# Nanobody design review: the DUF2846 protein of Frateuria aurantia

## The starting interface

The target was a DUF2846 domain-containing protein from Frateuria aurantia, and the binder was a nanobody. All structures and binding outcomes here were computed, not measured.

Target sequence: MIKQALMASAVLGLAACAQPAQHTYVHDAVSSRLFLYQPSSDGSAVLDVVRANGLFGGGCATELKIDGRVVAQFQQGERASFHLVPGSHRLEARHFGACKAGSVSLTAELDAGRHPTLAIGSHGESLGWVPAGQS

Starting design: QVQLVESGGGLVRPGGSLRLSCAASGSIFSFYSSGWYRQAPGKQRELVARIFDDGFTHYADSVKGRFTISRDNAKNAVYLQMNSLKPEDTAVYYCNAISSDYDFQLYWGQGTQVTVSS

Modelled complex:
């Protein structure tokens, strides 16, 4: 029996050029590619990060930096949470491998008790906030 | 090819100490960062401590004040001094390193067992 997620990933991934719903391919990042700000009582501001799925860009990894430090490497469809001190943080995604090398960055104000979601583009070339209510 | 080799694991009583070592094999190797992870039976691998090339360190809450990560650049080695060990520290401990060469390649050791029991 094919679940909706399996139909989107197993069959439609071979036959369709259209992007399936992001939820059908998103999964937790492997813990061995998470390097900093993992669950901690000191980090009351939670930043959720997801790298989008796509038909292209699967051969490149995206490195996430927070405040100048590499905290994770994301493959397409991976998500993770980072526990930070509330306040201003500089966020940067650097992509490498089969993709064109480059980086994008932004500065965010993170507050305790909120869980904003940062989306990294499927090719690692963009950073954007997922609007509230799209969870 | 670079390989990481852990040493220093073993059996120790609660309250005891161990010092784990992680050395890169052969060639000169410089880390952007290096860290220790652990995995207890039935649990996911978790970050314990990490040290960066500028000396910045970070520790999991469960080990702050008891464990100290350090490095010796001349020996190309990273250490984890574990004091005041508790039974819940029992796990396989893995060394990890991120090189700034070749698109920040990730290296792992094969692990060393630490067992804390009476």
């Amino acid at each position: 029996m094919i679940k909706q997620a399996l139909m989107a990933s197993a069959v439609l991934g071979l036959a369709a050029c259209a992007q399936p719903a992001q939820h059908t391919y998103v999964h937790d990042a492997v813990s061995s590619r998470l390097f900093l700000y993992q669950p901690s009582s000191d980090g009351s501001a939670v930043l959720d990060v997801v790298r989008a799925n796509g038909l292209f860009g699967g051969g490149c990894a995206t490195e996430l930096k927070i405040d100048g430090r590499v905290v994770a490497q994301f493959q397409q469809g991976e998500r993770a949470s980072f526990h930070l001190v509330p306040g201003s943080h500089r966020l940067e995604a650097r992509h490498f491998g089969a993709c064109k090398a480059g980086s994008v960055s932004l500065t965010a104000e993170l507050d305790a008790g909120r869980h904003p979601t940062l989306a990294i583009g499927s090719h690692g070339e963009s950073l954007g906030w997922v609007p509230a209510g799209q969870s | 090819q670079v390989q990481l080799v852990e040493s220093g694991g073993g059996l120790v009583r609660p309250g005891g100490s161990l010092r784990l070592s992680c050395a890169a094999s052969g060639s000169i190797f410089s880390f952007y960062s290096s860290g220790w992870y652990r995995q207890a039976p039935g649990k996911q691998r978790e970050l314990v401590a990490r040290i960066f090339d500028d000396g910045f360190t970070h520790y999991a809450d469960s080990v702050k004040g008891r464990f100290t990560i350090s490095r010796d650049n001349a020996k190309n080695a990273v250490y984890l001094q574990m004091n005041s060990l508790k039974p819940e520290d029992t796990a396989v401990y893995y060394c990890n390193a991120i090189s700034s060469d070749y698109d920040f390649q990730l290296y792992w050791g094969q692990g060393t067992q630490v067992t804390v029991s009476s």

Numbering runs sequentially along each chain, not by an antibody scheme.

The starting design lay against a target loop spanning Ser31 to Asp42 and the strands beside it. Binder Leu47, Arg50, Ile98 and Leu106 surrounded target Phe35. In CDR2, Phe52 and Phe56 rested against target Leu36 and Arg69, while Asp54 paired with that arginine. CDR1 met target Val70, and CDR3 reached target Glu63, Gln73, Arg94 and Phe96. Framework residues Asp61 and Lys64 engaged target Ser40 to Asp42.

Each variant was built on the current lead, initially this design, and compared with it. Mutated residues always belong to the binder.

## The central loop and its flanking strands

The first variant changed arginine 50 to tyrosine and phenylalanine 52 to tryptophan, and its predicted affinity was far lower. Arg50 had lain against target Phe35 and hydrogen-bonded to its backbone, with Phe52 against target Leu36 and Arg69. The variant could not be placed reliably. Bulkier rings may have crowded this patch, but neither mutation could be singled out.

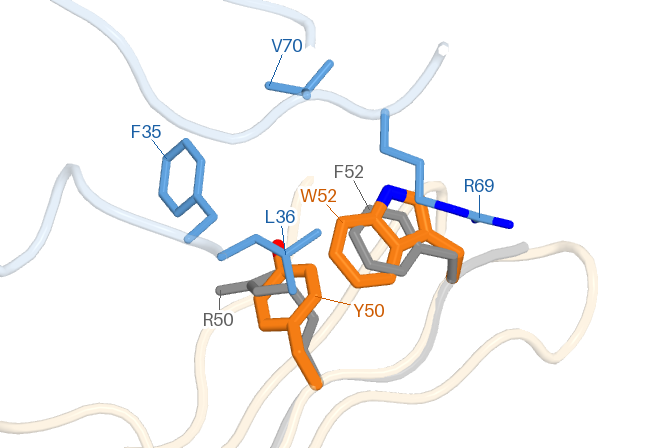
Arginine 50 to tyrosine and phenylalanine 52 to tryptophan, overlaid on the earlier pose near target Phe35, Leu36 and Arg69, with old side chains gray, new ones orange and target residues blue. Only one of the repeated predictions is pictured each time, with dashes for its possible hydrogen bonds; the text goes by what most predictions agree on, which may be fewer bonds.

With the current lead as baseline, aspartate 103 to glutamate with leucine 106 to arginine sharply lowered predicted affinity. Asp103 had formed a salt bridge with target Arg94, and Leu106 had touched target Phe35. No dependable pose emerged. Glutamate preserved the charge, so replacing a nonpolar contact with arginine was the more obvious suspect, though unproven.

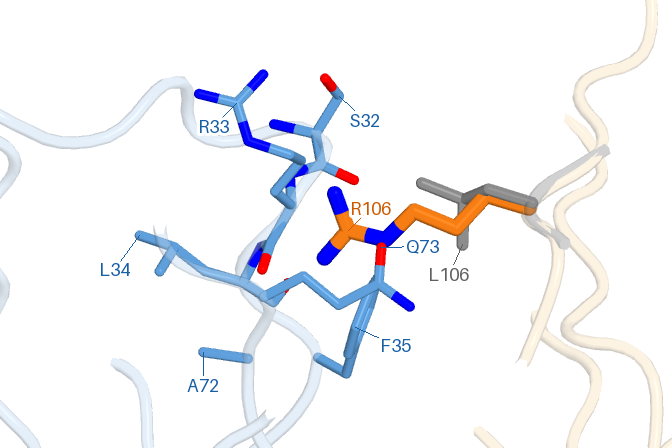
Leucine 106 to arginine, overlaid on the earlier pose near target Phe35 and Gln73.

Our calculations indicated that serine 34 to glycine with phenylalanine 56 to serine strongly disfavored complex formation. Ser34 had made no steady contact, whereas Phe56 had covered target Leu36 and Arg69. The binding geometry became uncertain, perhaps because serine could not replace the ring's surface, or because glycine loosened CDR1.

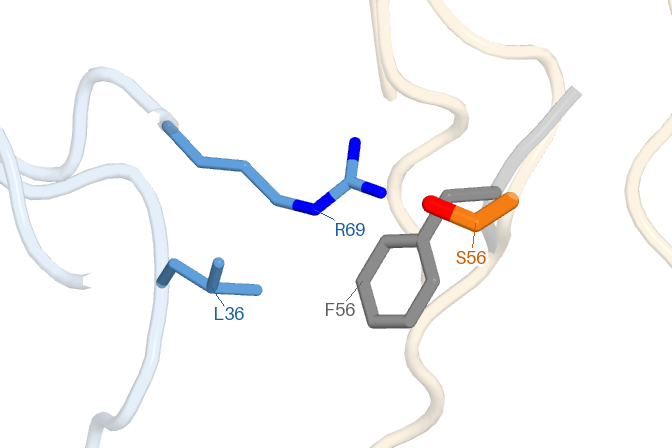
Phenylalanine 56 to serine, overlaid on the earlier pose beside target Leu36 and Arg69.

Aspartate 103 to leucine was an affinity-reducing mutation in the model. The aspartate had paired with target Arg94 and leaned on Phe96, while leucine only grazed that ring. It apparently gave up a charge pair without gaining useful packing.

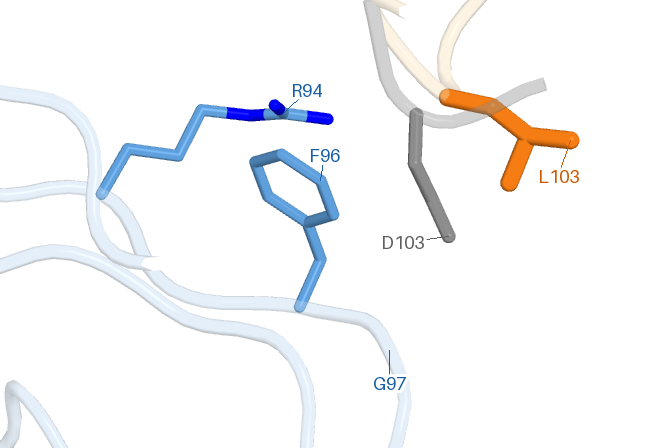
Aspartate 103 to leucine, beside target Arg94 and Phe96.

## Around target Val70, Leu36 and Gln38

Following tyrosine 32 to glutamate and histidine 58 to tyrosine, the binder was predicted to bind more tightly, and this variant became the current lead. Glu32 preserved the tyrosine's packing and backbone hydrogen bond at target Val70. Tyr58 stayed against target Leu36 and added a hydrogen bond to the backbone of Gln38. That bond offered a plausible explanation, although the mutations were not separated.

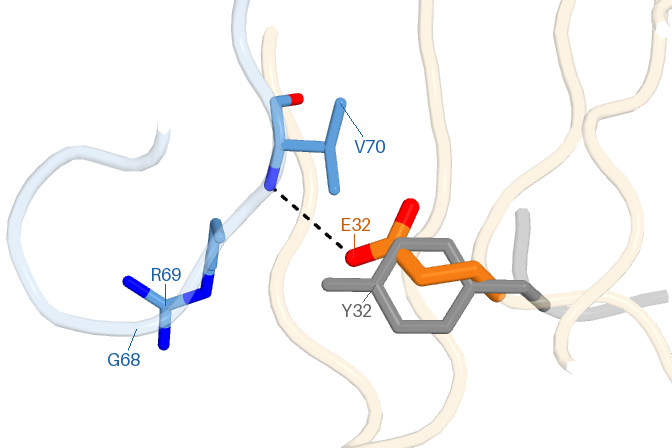
Tyrosine 32 to glutamate, beside target Arg69 and Val70.

According to the prediction, phenylalanine 52 to methionine with asparagine 96 to tyrosine made the binder much worse at holding the target. The model found no convincing arrangement. Flexible methionine may have fitted target Leu36 and Arg69 less well than a flat ring. Alternatively, tyrosine may have been too large where Asn96 had only brushed target Phe35.

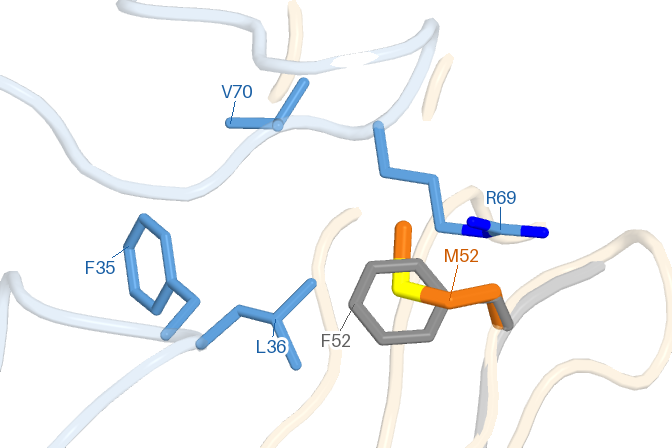
Phenylalanine 52 to methionine, overlaid on the earlier pose near target Leu36 and Arg69.

Tyrosine 58 to arginine seemingly gave lower predicted affinity than the current lead. Arg58 still touched target Leu36 but traded the bond to Gln38 for a salt bridge with Asp42. Elsewhere, binder Glu32 lost its hydrogen bond to target Val70, and binder Asp61 lost hold of target Ser40. The new charge pair apparently did not repay these losses.

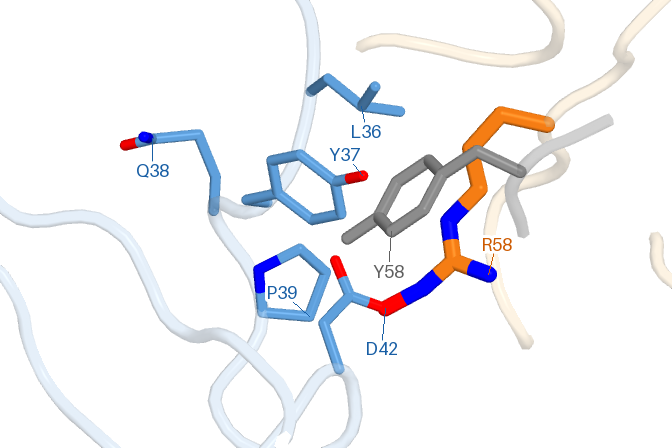
Tyrosine 58 to arginine, near target Leu36, Gln38 and Asp42.

Against the same baseline, phenylalanine 52 to leucine with tyrosine 58 to methionine greatly lowered computed affinity and left the pose unresolved. Both rings had rested on target Leu36. The replacements stayed hydrophobic but lacked flat faces, and methionine had no hydroxyl to offer target Gln38, so shape and hydrogen bonding may both have mattered.

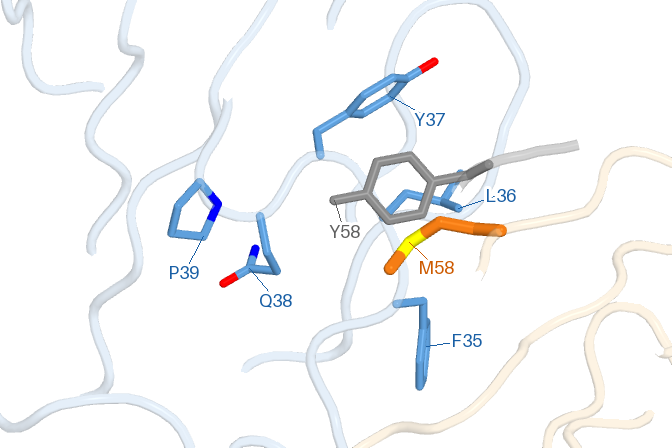
Tyrosine 58 to methionine, near target Leu36 and Gln38.

The calculations showed phenylalanine 52 to isoleucine with leucine 106 to arginine strongly disfavoring the complex. Phe52 had contacted target Leu36 and Arg69, and Leu106 had contacted target Phe35 and Gln73. No trustworthy pose remained. Both positions had now featured in repeated setbacks, though always with a second mutation.

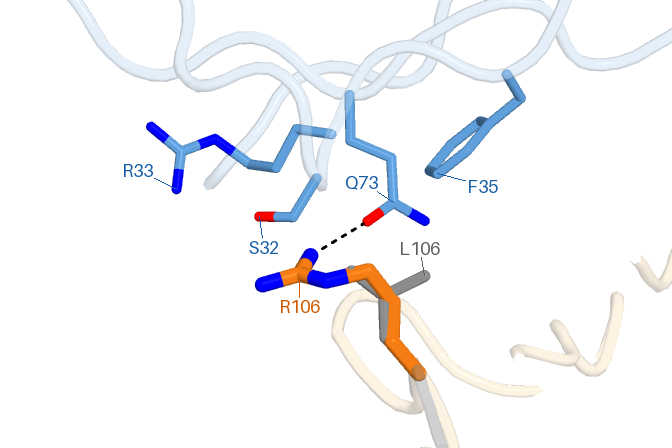
Leucine 106 to arginine, near target Phe35 and Gln73.

## The patch at target Leu36, Arg69 and Phe35

Phenylalanine 56 to isoleucine with phenylalanine 104 to glycine was predicted to reduce affinity severely. Ile56 left target Leu36 and scarcely reached Arg69. Gly104 kept the backbone hydrogen bond to target Gln73 but lost the ring's packing against Glu63, Arg94 and Phe96. Binder Asp61 also released target Ser40 and Ser41, suggesting a wider shift.

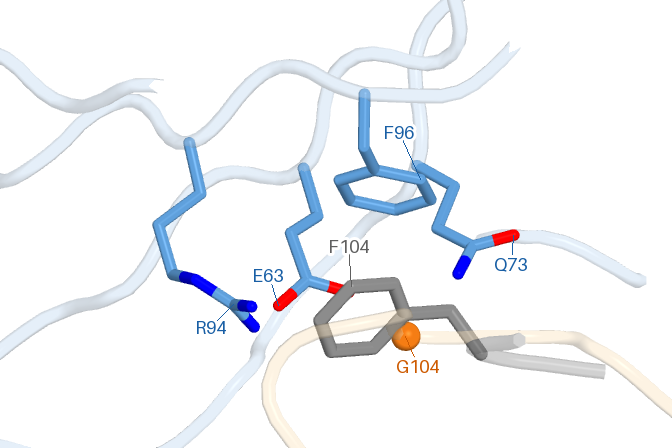
Phenylalanine 104 to glycine, near target Glu63, Gln73, Arg94 and Phe96.

After phenylalanine 56 to leucine, the binder was expected to bind less tightly. Leucine still touched target Leu36 and Arg69, but binder Asp61 lost its hydrogen bond to target Ser40, and binder Phe104 left target Arg94. An aromatic face, which can stack against arginine, probably seated the binder better.

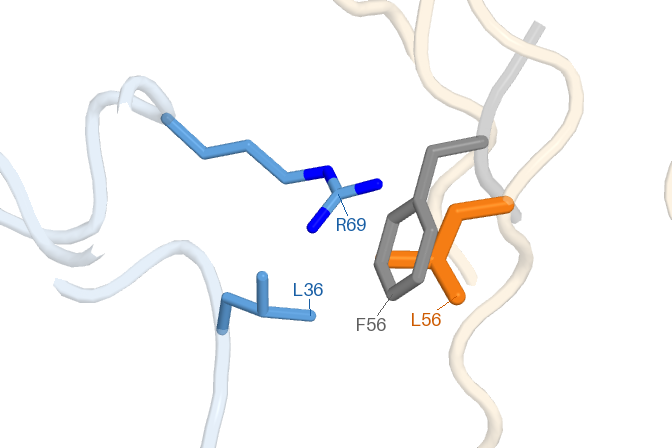
Phenylalanine 56 to leucine, beside target Leu36 and Arg69.

In the prediction, glutamate 32 to phenylalanine with aspartate 54 to serine left the binder far worse at holding the target, with no settled pose. Phenylalanine could not supply a side-chain hydrogen bond to target Val70, as glutamate and tyrosine could. Serine could not replace the salt bridge to target Arg69. Either loss might have been responsible.

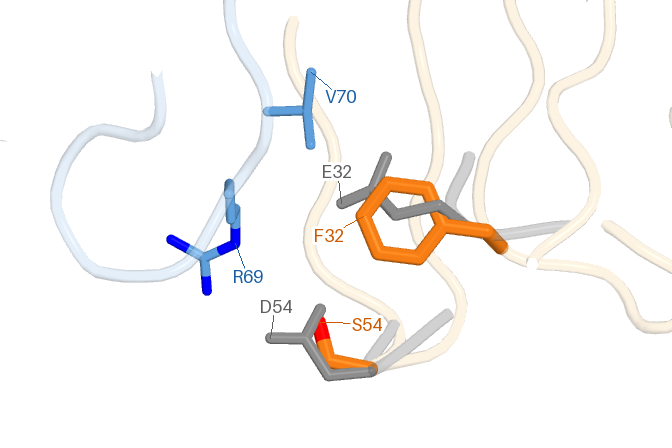
Glutamate 32 to phenylalanine and aspartate 54 to serine, overlaid on the earlier pose beside target Arg69 and Val70.

The arginine 50 to phenylalanine variant appeared far weaker in computed affinity and could not be positioned with confidence. In this lead, Arg50 had simply packed against target Phe35. Together with the earlier tyrosine result, this suggested that the site suited a long, flexible, polar side chain better than a rigid ring.

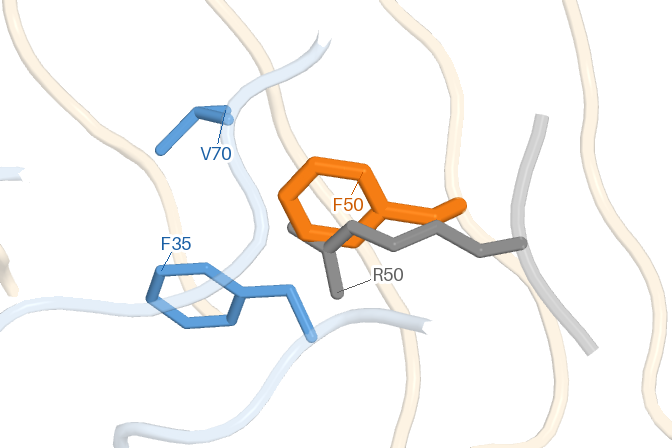
Arginine 50 to phenylalanine, near target Phe35 and Val70.

Relative to the current lead, phenylalanine 56 to serine with asparagine 96 to valine steeply lowered predicted affinity, leaving no reliable pose. Asn96 had made only glancing contact with target Phe35. Removing the ring from target Leu36 and Arg69 seemed the likelier cause, since even leucine at position 56 had fared worse.

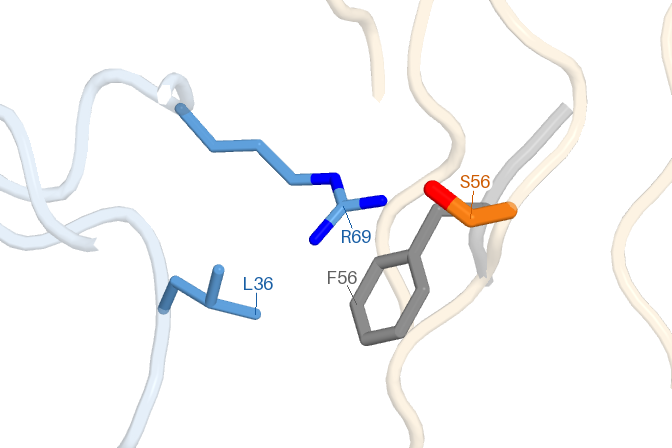
Phenylalanine 56 to serine, overlaid on the earlier pose near target Leu36 and Arg69.

## CDR3 and target Arg94

Our calculations indicated that phenylalanine 104 to glycine, made alone, favored complex formation, and it was carried forward. The backbone hydrogen bond to target Gln73 survived, while packing against Glu63, Arg94 and Phe96 disappeared. The contacts did not explain the gain, though glycine may have relieved strain. The result also pointed to Ile56 as the liability in the earlier pairing.

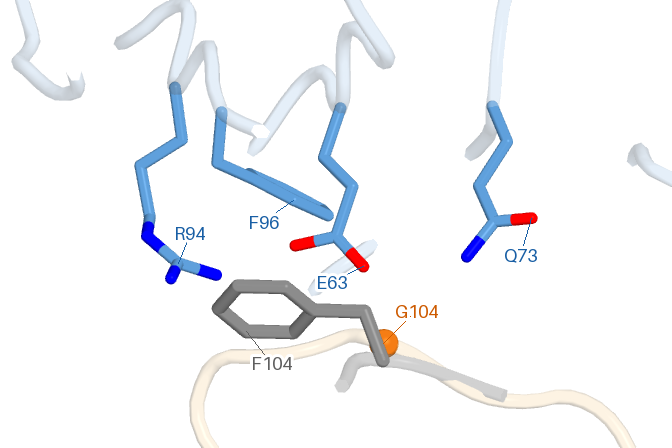
Phenylalanine 104 to glycine, beside target Glu63, Gln73, Arg94 and Phe96.

Serine 34 to threonine with tyrosine 102 to aspartate was affinity-enhancing in the model and became the current lead. Tyr102 had hydrogen-bonded to target Arg94 through its backbone, whereas Asp102 packed against that arginine and formed a salt bridge. Binder Arg50 also regained its bond to the backbone of target Phe35. The charge pair was the simplest explanation, but Thr34, despite lacking steady target contact, may have helped indirectly.

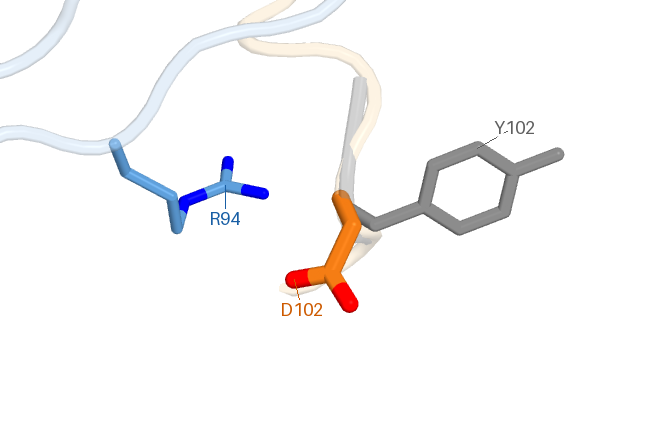
Tyrosine 102 to aspartate, beside target Arg94.

Following serine 100 to lysine and glycine 104 to serine, the binder was predicted to bind about as tightly as the current lead, which was retained. Neither residue at position 100 engaged the target steadily. Ser104 kept the backbone bond to target Gln73 and added hydrogen bonds to Glu63 and Arg94, but binder Asp102 lost its salt bridge. Gains and losses may have cancelled.

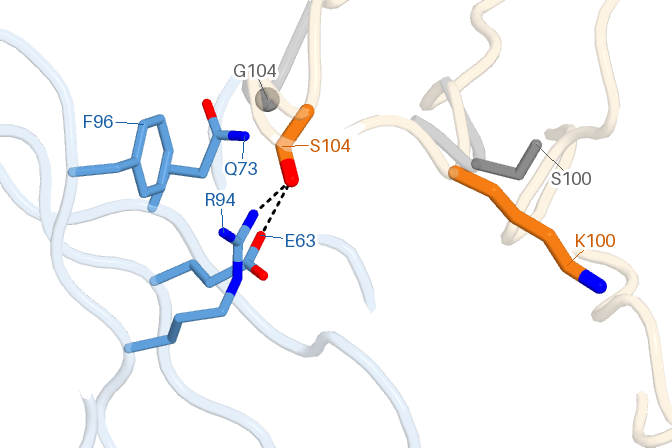
Glycine 104 to serine and serine 100 to lysine, with target Glu63, Gln73, Arg94 and Phe96.

## The resulting design

The best design carried Glu32, Thr34, Tyr58, Asp102 and Gly104. Its predicted binding was far better than the starting design's, and its interface was modelled with confidence.

Final design: QVQLVESGGGLVRPGGSLRLSCAASGSIFSFESTGWYRQAPGKQRELVARIFDDGFTYYADSVKGRFTISRDNAKNAVYLQMNSLKPEDTAVYYCNAISSDDDGQLYWGQGTQVTVSS

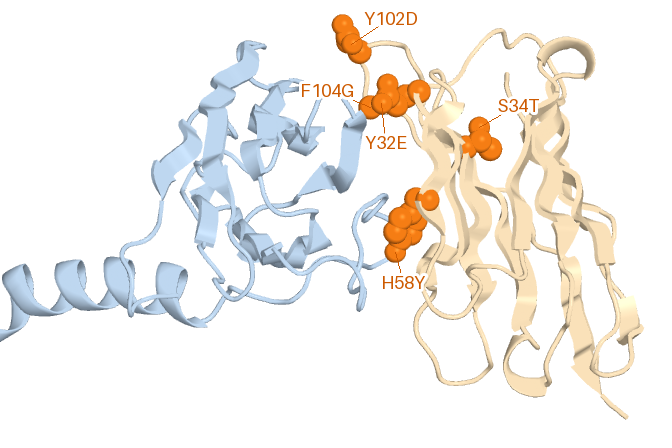
The final complex, with the target pale blue, the binder pale orange and side chains that differ from the start as orange spheres.

## What this target wants

The predictions favored flat aromatic rings over target Leu36 and Arg69, supplied by binder Phe52 and Phe56, with acidic Asp54 alongside. The evidence was clearest at position 56, since positions 52 and 54 were never changed alone. Around target Phe35, they favored keeping Arg50 and nonpolar Leu106. Tyrosine suited position 58, although its bond to target Gln38 was absent from the final model, and position 32 appeared to suit a hydrogen-bonding side chain near target Val70.

In CDR3, the predictions favored an acid facing target Arg94, supplied by Asp102 in the final design, and a small residue at 104 that preserved the backbone bond to target Gln73. The framework contacts went untested, including Asp61, which bonded to target Ser40 and Ser41 but sat near the like-charged Asp42.

The models argued against rings at position 50, non-aromatic replacements at 56, arginine at 58, leucine at 103 and, less certainly, arginine at 106. Extra contacts did not guarantee better predicted binding, particularly when existing ones were lost elsewhere.